Target, an acylphosphatase from Betaproteobacteria: MPDAPSSGAPLARHLRISGKVQGVGYRIAFEQQARTLGLAGWVRNRLDGSVEALVAGEPKAIEAIIIWSHHGPAAAQVEDVAIIDAGDTALEPGKFERLRTA

Starting binder, a 122-residue nanobody: QVQLQESGGGLVQPGGSLRLSCAASGFAISRYLMYWVRQAPGEGREWVSVISASGDLAYYADSVKGRFTIARDNVKNTLYLLMDSLKSDDTAVYYCAALEVGSSSRRPLHHWGQGTQVTVSS

Computed backbone of the complex, before any changes:
Amino acid sequence: MPDAPSSGAPLARHLRISGKVQGVGYRIAFEQQARTLGLAGWVRNRLDGSVEALVAGEPKAIEAIIIWSHHGPAAAQVEDVAIIDAGDTALEPGKFERLRTA
Amino acid sequence: QVQLQESGGGLVQPGGSLRLSCAASGFAISRYLMYWVRQAPGEGREWVSVISASGDLAYYADSVKGRFTIARDNVKNTLYLLMDSLKSDDTAVYYCAALEVGSSSRRPLHHWGQGTQVTVSS
């Protein structure tokens, strides 16, 4: 099937970050990185203690935030970054949000 | 068939060095973000290092920073982990993994190796 990236939905990746990642400024730092990289999407805490994010944009920017997410802010201790299928996600270009805990 | 195969593990004394290799077949690693991950007995998985597809960006877990070096050779289709100043806490099975970047696919391709044992003991 031919690929038409300039006319299709942007590349998106769904992240689940585990470790000591809540209460350490992780969501705020993630949002700041995403905005600097021009990514759309969202980040939120999960009730199980993990952080969940959806990022969409240019592949290089997605790669950069995936790599950064292993580090996080200084107070974080990231143990794992899981990357799963984002599915069909409609996001506004250039819009990034912090969502409430779910 | 797509495969990642780790090698270079073994038994080493504290302070020693090892070089791990991860040979890929069935796909070109040049299009993949590559990881080293380890798992000690009875523990969860711990990321060790990650390197971009081009090799221009690499990060290390705090526990290994300054002692380990990740490297890739896209011509030989091989990922490396150079391990220096080994400690008993580094004892684990080490896995390499690949994540496809830049694909139009809605599901990123992930490939995982079978692992190689590193044991650091006196």
């Amino acid at each position: 099937m031919p690929d038409a990236p300039s006319s299709g939905a942007p590349l998106a990746r769904h992240l689940r970050i585990s470790g000591k990642v809540q209460g350490v400024g992780y969501r705020i730092a993630f949002e700041q990185q995403a905005r600097t990289l021009g990514l759309a999407g969202w980040v939120r805490n999960r009730l199980d203690g993990s952080v969940e994010a959806l990022v969409a944009g240019e592949p290089k920017a997605i790669e950069a935030i995936i790599i950064w997410s292993h580090h996080g802010p200084a107070a974080a201790q990231v143990e794992d970054v899981a990357i799963i299928d984002a599915g069909d996600t409609a996001l506004e270009p250039g819009k990034f949000e912090r969502l409430r805990t779910a | 068939q797509v495969q990642l195969q780790e090698s270079g593990g073994g038994l080493v004394q504290p302070g020693g060095s090892l070089r791990l290799s991860c040979a890929a077949s069935g796909f070109a690693i040049s299009r993949y973000l590559m990881y080293w991950v380890r798992q000690a007995p009875g523990e969860g998985r711990e990321w060790v290092s990650v390197i971009s597809a081009s090799g221009d960006l690499a990060y290390y877990a705090d526990s290994v920073k300054g002692r380990f070096t990740i490297a890739r050779d896209n011509v030989k289709n091989t990922l490396y982990l150079l391990m220096d100043s080994l400690k008993s806490d580094d004892t684990a099975v080490y896995y390499c993994a690949a994540l496809e970047v830049g694909s139009s696919s809605r599901r990123p391709l992930h490939h995982w190796g079978q692992g190689t044992q590193v044991t650091v003991s006196s």

The site is a target helix running from P59 to H71, plus neighboring strands and a loop. The target offers a hydrophobic center (I66, I67, I83), bordered by K60, E63, H70, H71 and R13, with acidic D85 and D88 in the loop. Numbering is sequential along each chain and follows no antibody scheme. All structures and outcomes here are computed predictions, untested by experiment.

## Variant 1: Y35F + A53G

Binder Y35 in CDR1 rests against target H70, and the backbone of A53 in CDR2 hydrogen-bonds to target E63. With both replaced, predicted affinity decreases. The model cannot place the variant reliably, so losing the hydroxyl and loosening CDR2 are only possible causes.

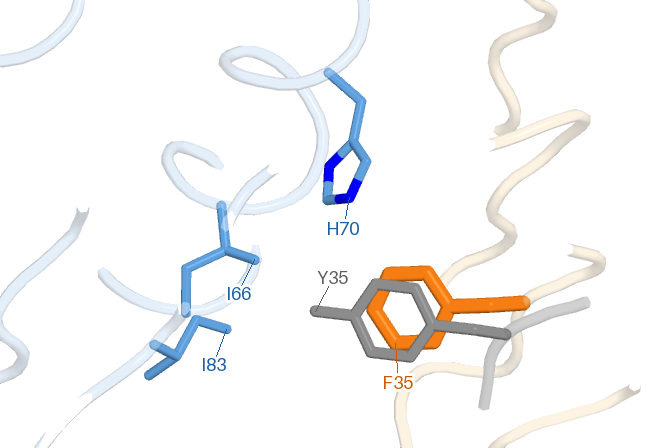
Y35F near target I66, H70 and I83, with the old side chain gray, the new one orange and target residues blue. Throughout, dashed lines are the polar contacts of just the one model drawn; the discussion ignores those that don't recur across predictions.

## Variant 2: S52M + S105I + R106L

In the starting design, CDR2's S52 grazes target E63 and I67. In CDR3, S105 grazes target L11 and R13, and R106 forms a salt bridge with target D88. The modelled interaction gets much weaker. No dependable pose emerges; the lost charge pair or bulk at either serine could be responsible.

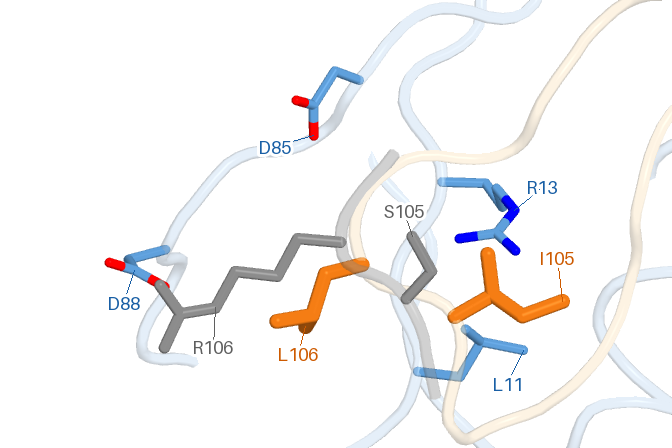
R106L and S105I, laid onto the earlier pose, beside target L11, R13, D85 and D88.

## Variant 3: D56Q + R107N + P108E

CDR2's D56 pairs with target K60, while CDR3's R107 and P108 lie against target D85 and R13, respectively. Predicted affinity is far lower, and the placement is uncertain. Removing a salt bridge and making CDR3 more negative beside an acidic loop may both contribute.

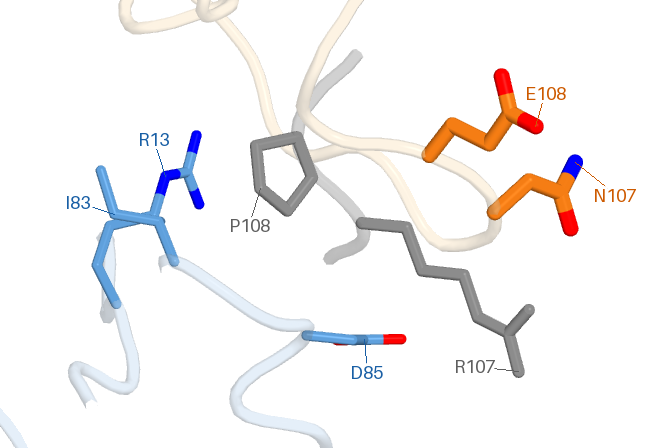
R107N and P108E, superimposed on the earlier pose, with target R13, I83 and D85.

## Variant 4: L57Y

L57 in CDR2 makes a hydrophobic contact with target I67. With tyrosine here, the nanobody is less likely to bind, by the model, so the starting design stands. The larger, more polar ring may fit poorly, though there is no trustworthy pose to check.

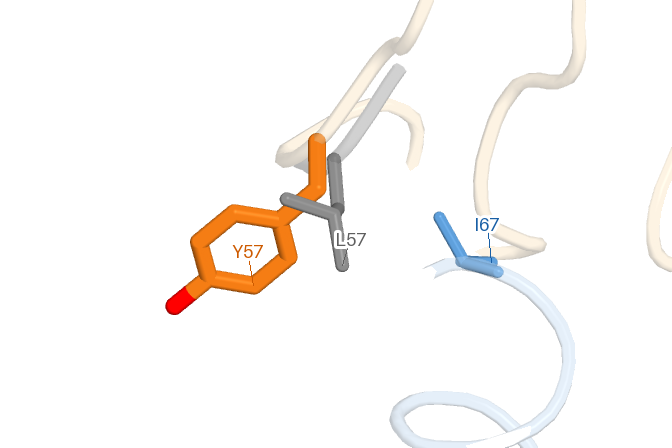
L57Y next to target I67.

## Variant 5: G102Y

G102 in CDR3 only brushes target P59. Predicted affinity increases, making this the best design so far. The tyrosine lies against target P59 and E63 and hydrogen-bonds to the latter. Covering the start of the helix apparently outweighs losing binder W47's backbone bond to target E79 and binder R106's packing against target D88.

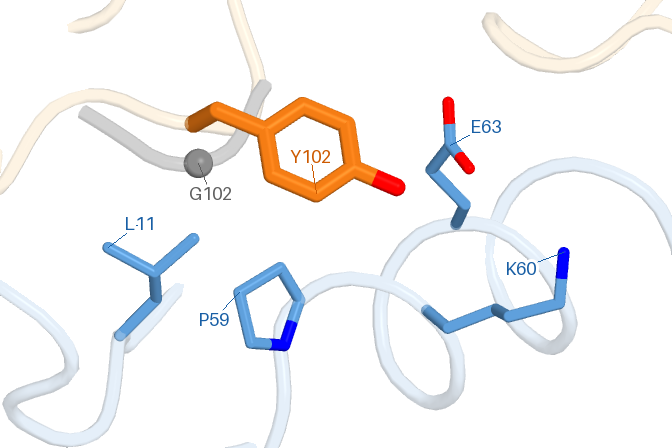
G102Y with target L11, P59, K60 and E63.

## Variant 6: S54E + R106Y

CDR2's S54 scarcely reaches target K60, and binder R106 now hydrogen-bonds to the target backbone at A86, G87 and T89. Predicted affinity is essentially unchanged, and neither substitution is kept. The glutamate gains a salt bridge to target K60, while the tyrosine only skims the loop. A gain and a loss may be cancelling.

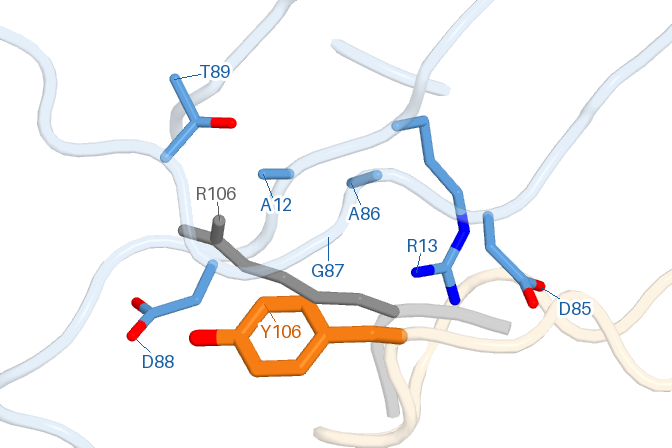
R106Y beside target R13 and the loop from D85 to T89.

## Variant 7: L33V + S54D + R107I

CDR1's L33 touches target I66 and I67, binder S54 sits just off target K60, and binder R107 pairs with target D85. The modelled interaction gets stronger, and all three substitutions join G102Y.

The valine contacts target E63 and I67, the aspartate bridges to target K60, and the isoleucine rests on target D85. Binder R106 regains its salt bridge to target D88, although binder Y35 leaves target H70. The new charge pairs plausibly help, but no substitution is tested alone.

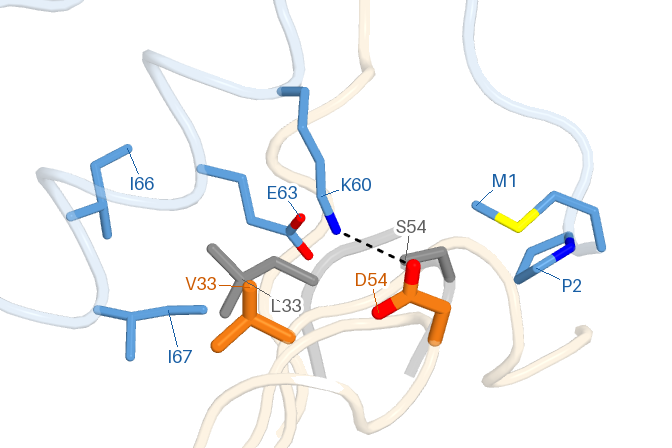
L33V and S54D with target K60, E63, I66 and I67.

## Variant 8: Y59N + Y102R

CDR2's Y59 lies across target I67, W68 and H71; binder Y102 touches target P5 and P59 and hydrogen-bonds to target E63. The predicted effect is positive, and both substitutions carry forward into the best design so far.

The asparagine hydrogen-bonds to the backbone of target I67. The arginine still covers target P59 and makes a salt bridge with target E63. Binder Y35 returns to target H70, and binder S103 bonds to target R13. Better charge matching, more room near the histidine, or both could explain the gain.

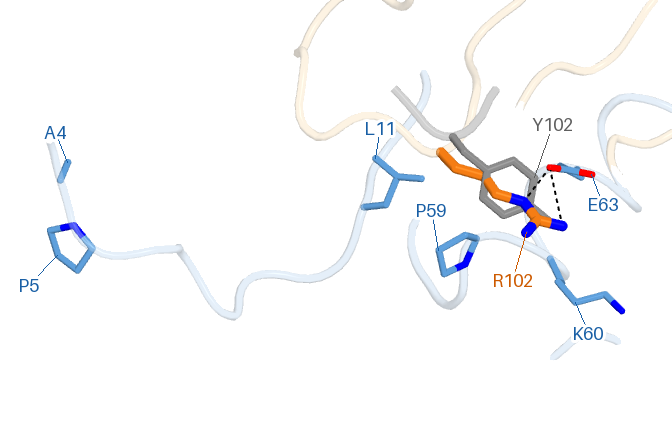
Y102R near target P5, P59, K60 and E63.

## Variant 9: A53T + R106Y

Binder A53 bonds through its backbone to target E63. Binder R106 now makes salt bridges with target D85 and D88 and hydrogen bonds with target R13 and G87. Predicted affinity decreases sharply. The threonine adds a hydrogen bond to target E63, but the tyrosine touches only target G87. The lost salt bridges are the likelier cause.

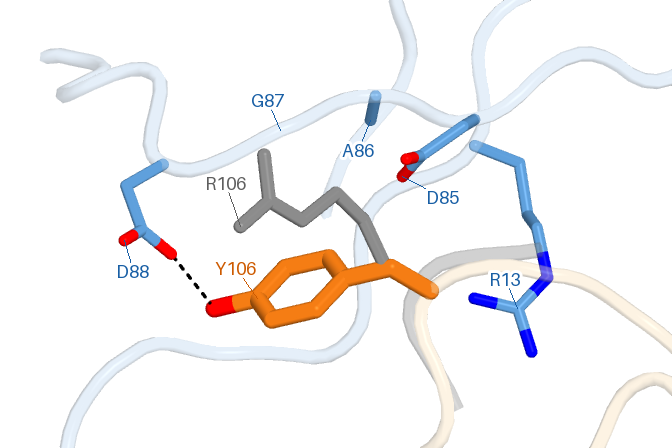
R106Y among target R13, D85, G87 and D88.

## Variant 10: N59Y + P108I

Binder N59 holds the backbone of target I67, and binder P108 sits against target R13 and I83. By the model, this variant is much less likely to bind. The isoleucine keeps proline's partners, and the tyrosine recovers its earlier ones. However, binder Y35 loses target H70, and binder V101 loses its backbone bond to target R13. The ring may disturb neighboring contacts, or CDR3 may need proline's rigidity.

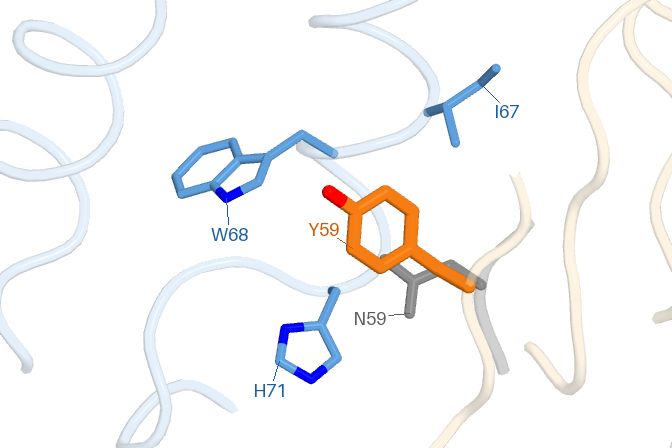
N59Y against target I67, W68 and H71.

## Variant 11: V101P + R102Y + P108I

In CDR3, V101 touches target E63 and I66 and bonds through its backbone to target R13. Binder R102 pairs with target E63, and binder P108 contacts target R13 and I83. The predicted effect is strongly negative. The new proline hardly meets the target, the tyrosine lies on target L11 and P59 without a salt bridge, and the isoleucine retains the old contacts. Binder S103 and S105 lose bonds to target R13, suggesting a rearranged loop.

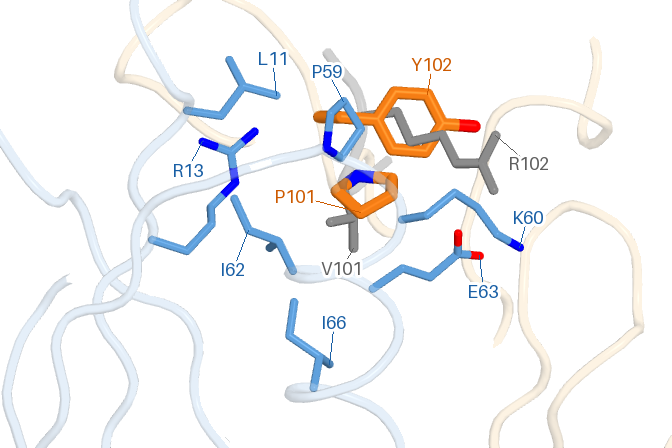
R102Y and V101P with target L11, R13, P59, E63 and I66.

## Variant 12: V33I + N59Y + I107E

Binder V33, N59 and I107 contact target E63, the I67 backbone and D85, respectively. Predicted affinity is much lower. The new isoleucine adds target I66 and I67, but the glutamate finds no stable partner, perhaps repelled by the acidic loop. As in variant 10, tyrosine at 59 spans target I67, W68 and H71 while binder Y35 loses target H70, which casts suspicion on the ring without isolating it.

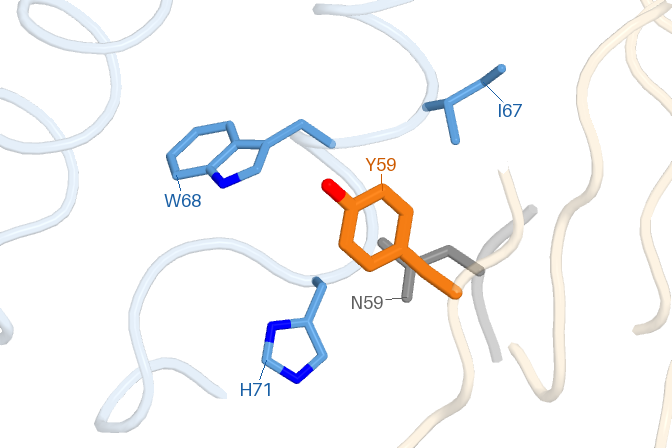
N59Y alongside target I67, W68 and H71.

## Variant 13: V101F + R102E

Binder V101 leans on target E63 and I66, beside the salt bridge from binder R102 to target E63. The modelled interaction gets weaker. The phenylalanine keeps the backbone bond to target R13 and also reaches target P59 and I62, whereas the glutamate makes no lasting contact. Reversing the charge opposite target E63 probably costs more than any extra packing returns.

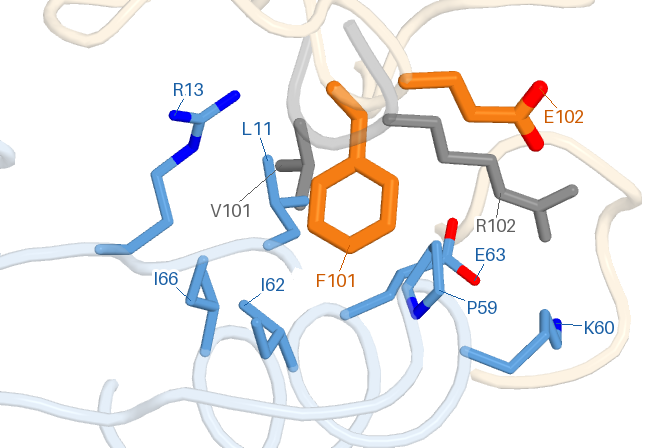
V101F and R102E near target R13, P59, I62, E63 and I66.

## Variant 14: R106Y

Binder R106, which bridges to target D85 and D88, is now replaced alone. Predicted affinity decreases steeply. The tyrosine merely grazes target D85, and binder S103 loses a hydrogen bond to target R13. Variant 6 may have tolerated this substitution because the arginine had no salt bridges to lose there, and S54E added one.

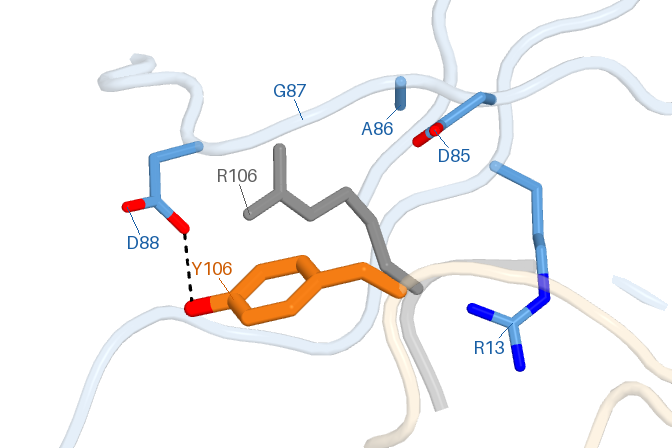
R106Y facing target R13 and the loop from D85 to D88.

## Variant 15: S52R + S105F

Binder S52 is in slight contact with target E63 and I67, and binder S105 bonds through its backbone to target R13. The nanobody becomes far less likely to bind, by the model, and no reliable pose is found. As in variant 2, both serines become bulky together, so crowding is plausible but cannot be assigned to either.

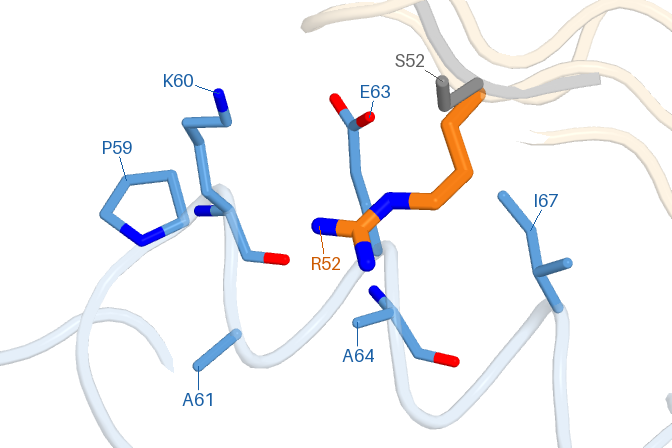
S52R, laid onto the earlier pose, near target K60, E63, A64 and I67.

## Variant 16: V101P

Binder V101 meets target E63 and I66 with its side chain and target R13 with its backbone. The modelled interaction gets far weaker. Proline retains only the contact with target E63. Binder positions 101, 103 and 105 all lose backbone bonds to target R13, though binder E100 gains one. Proline's constrained backbone probably bends CDR3 out of the shape that holds this arginine, consistent with variant 11.

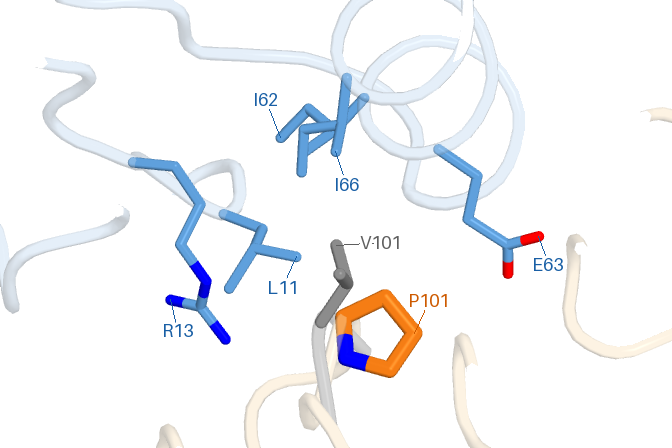
V101P with target L11, R13, I62, E63 and I66.

## The overall best design

Variant 8 is the best, carrying L33V + S54D + Y59N + G102R + R107I relative to the start. Its predicted affinity is far higher than the starting design's, and its interface is modelled with moderate confidence.

Final sequence: QVQLQESGGGLVQPGGSLRLSCAASGFAISRYVMYWVRQAPGEGREWVSVISADGDLANYADSVKGRFTIARDNVKNTLYLLMDSLKSDDTAVYYCAALEVRSSSRIPLHHWGQGTQVTVSS

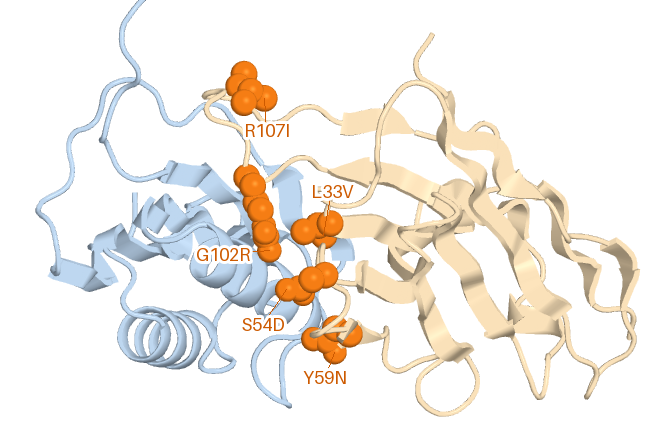
The final complex, with the target pale blue, the binder pale orange and side chains that differ from the start as orange spheres.

## What this target wants

The predictions favor complementary charges around a hydrophobic center. Binder R106 pairs with target D85 and D88, binder R102 with target E63, and binder D54 and D56 with target K60. Of these, R106 has the most direct support. Between them, binder V50, L99 and V101 cover target I67, I83 and I66, respectively.

They also favor a CDR3 whose backbone holds target R13 through positions 101, 103, 105 and 106, with binder I107 and P108 packed alongside. At the helix's far end, the preferred arrangement has aromatic binder Y35 and W47 against target H70, and a small polar residue at binder position 59.

The clearest things to avoid in the binder are proline at 101 and tyrosine at 57 or in place of a salt-bridged R106. Combined substitutions also argue, less firmly, against acids at 102, 107 and 108 and bulk at 52 and 105. Extra packing generally does not rescue predicted affinity when salt bridges or hydrogen bonds are lost with it.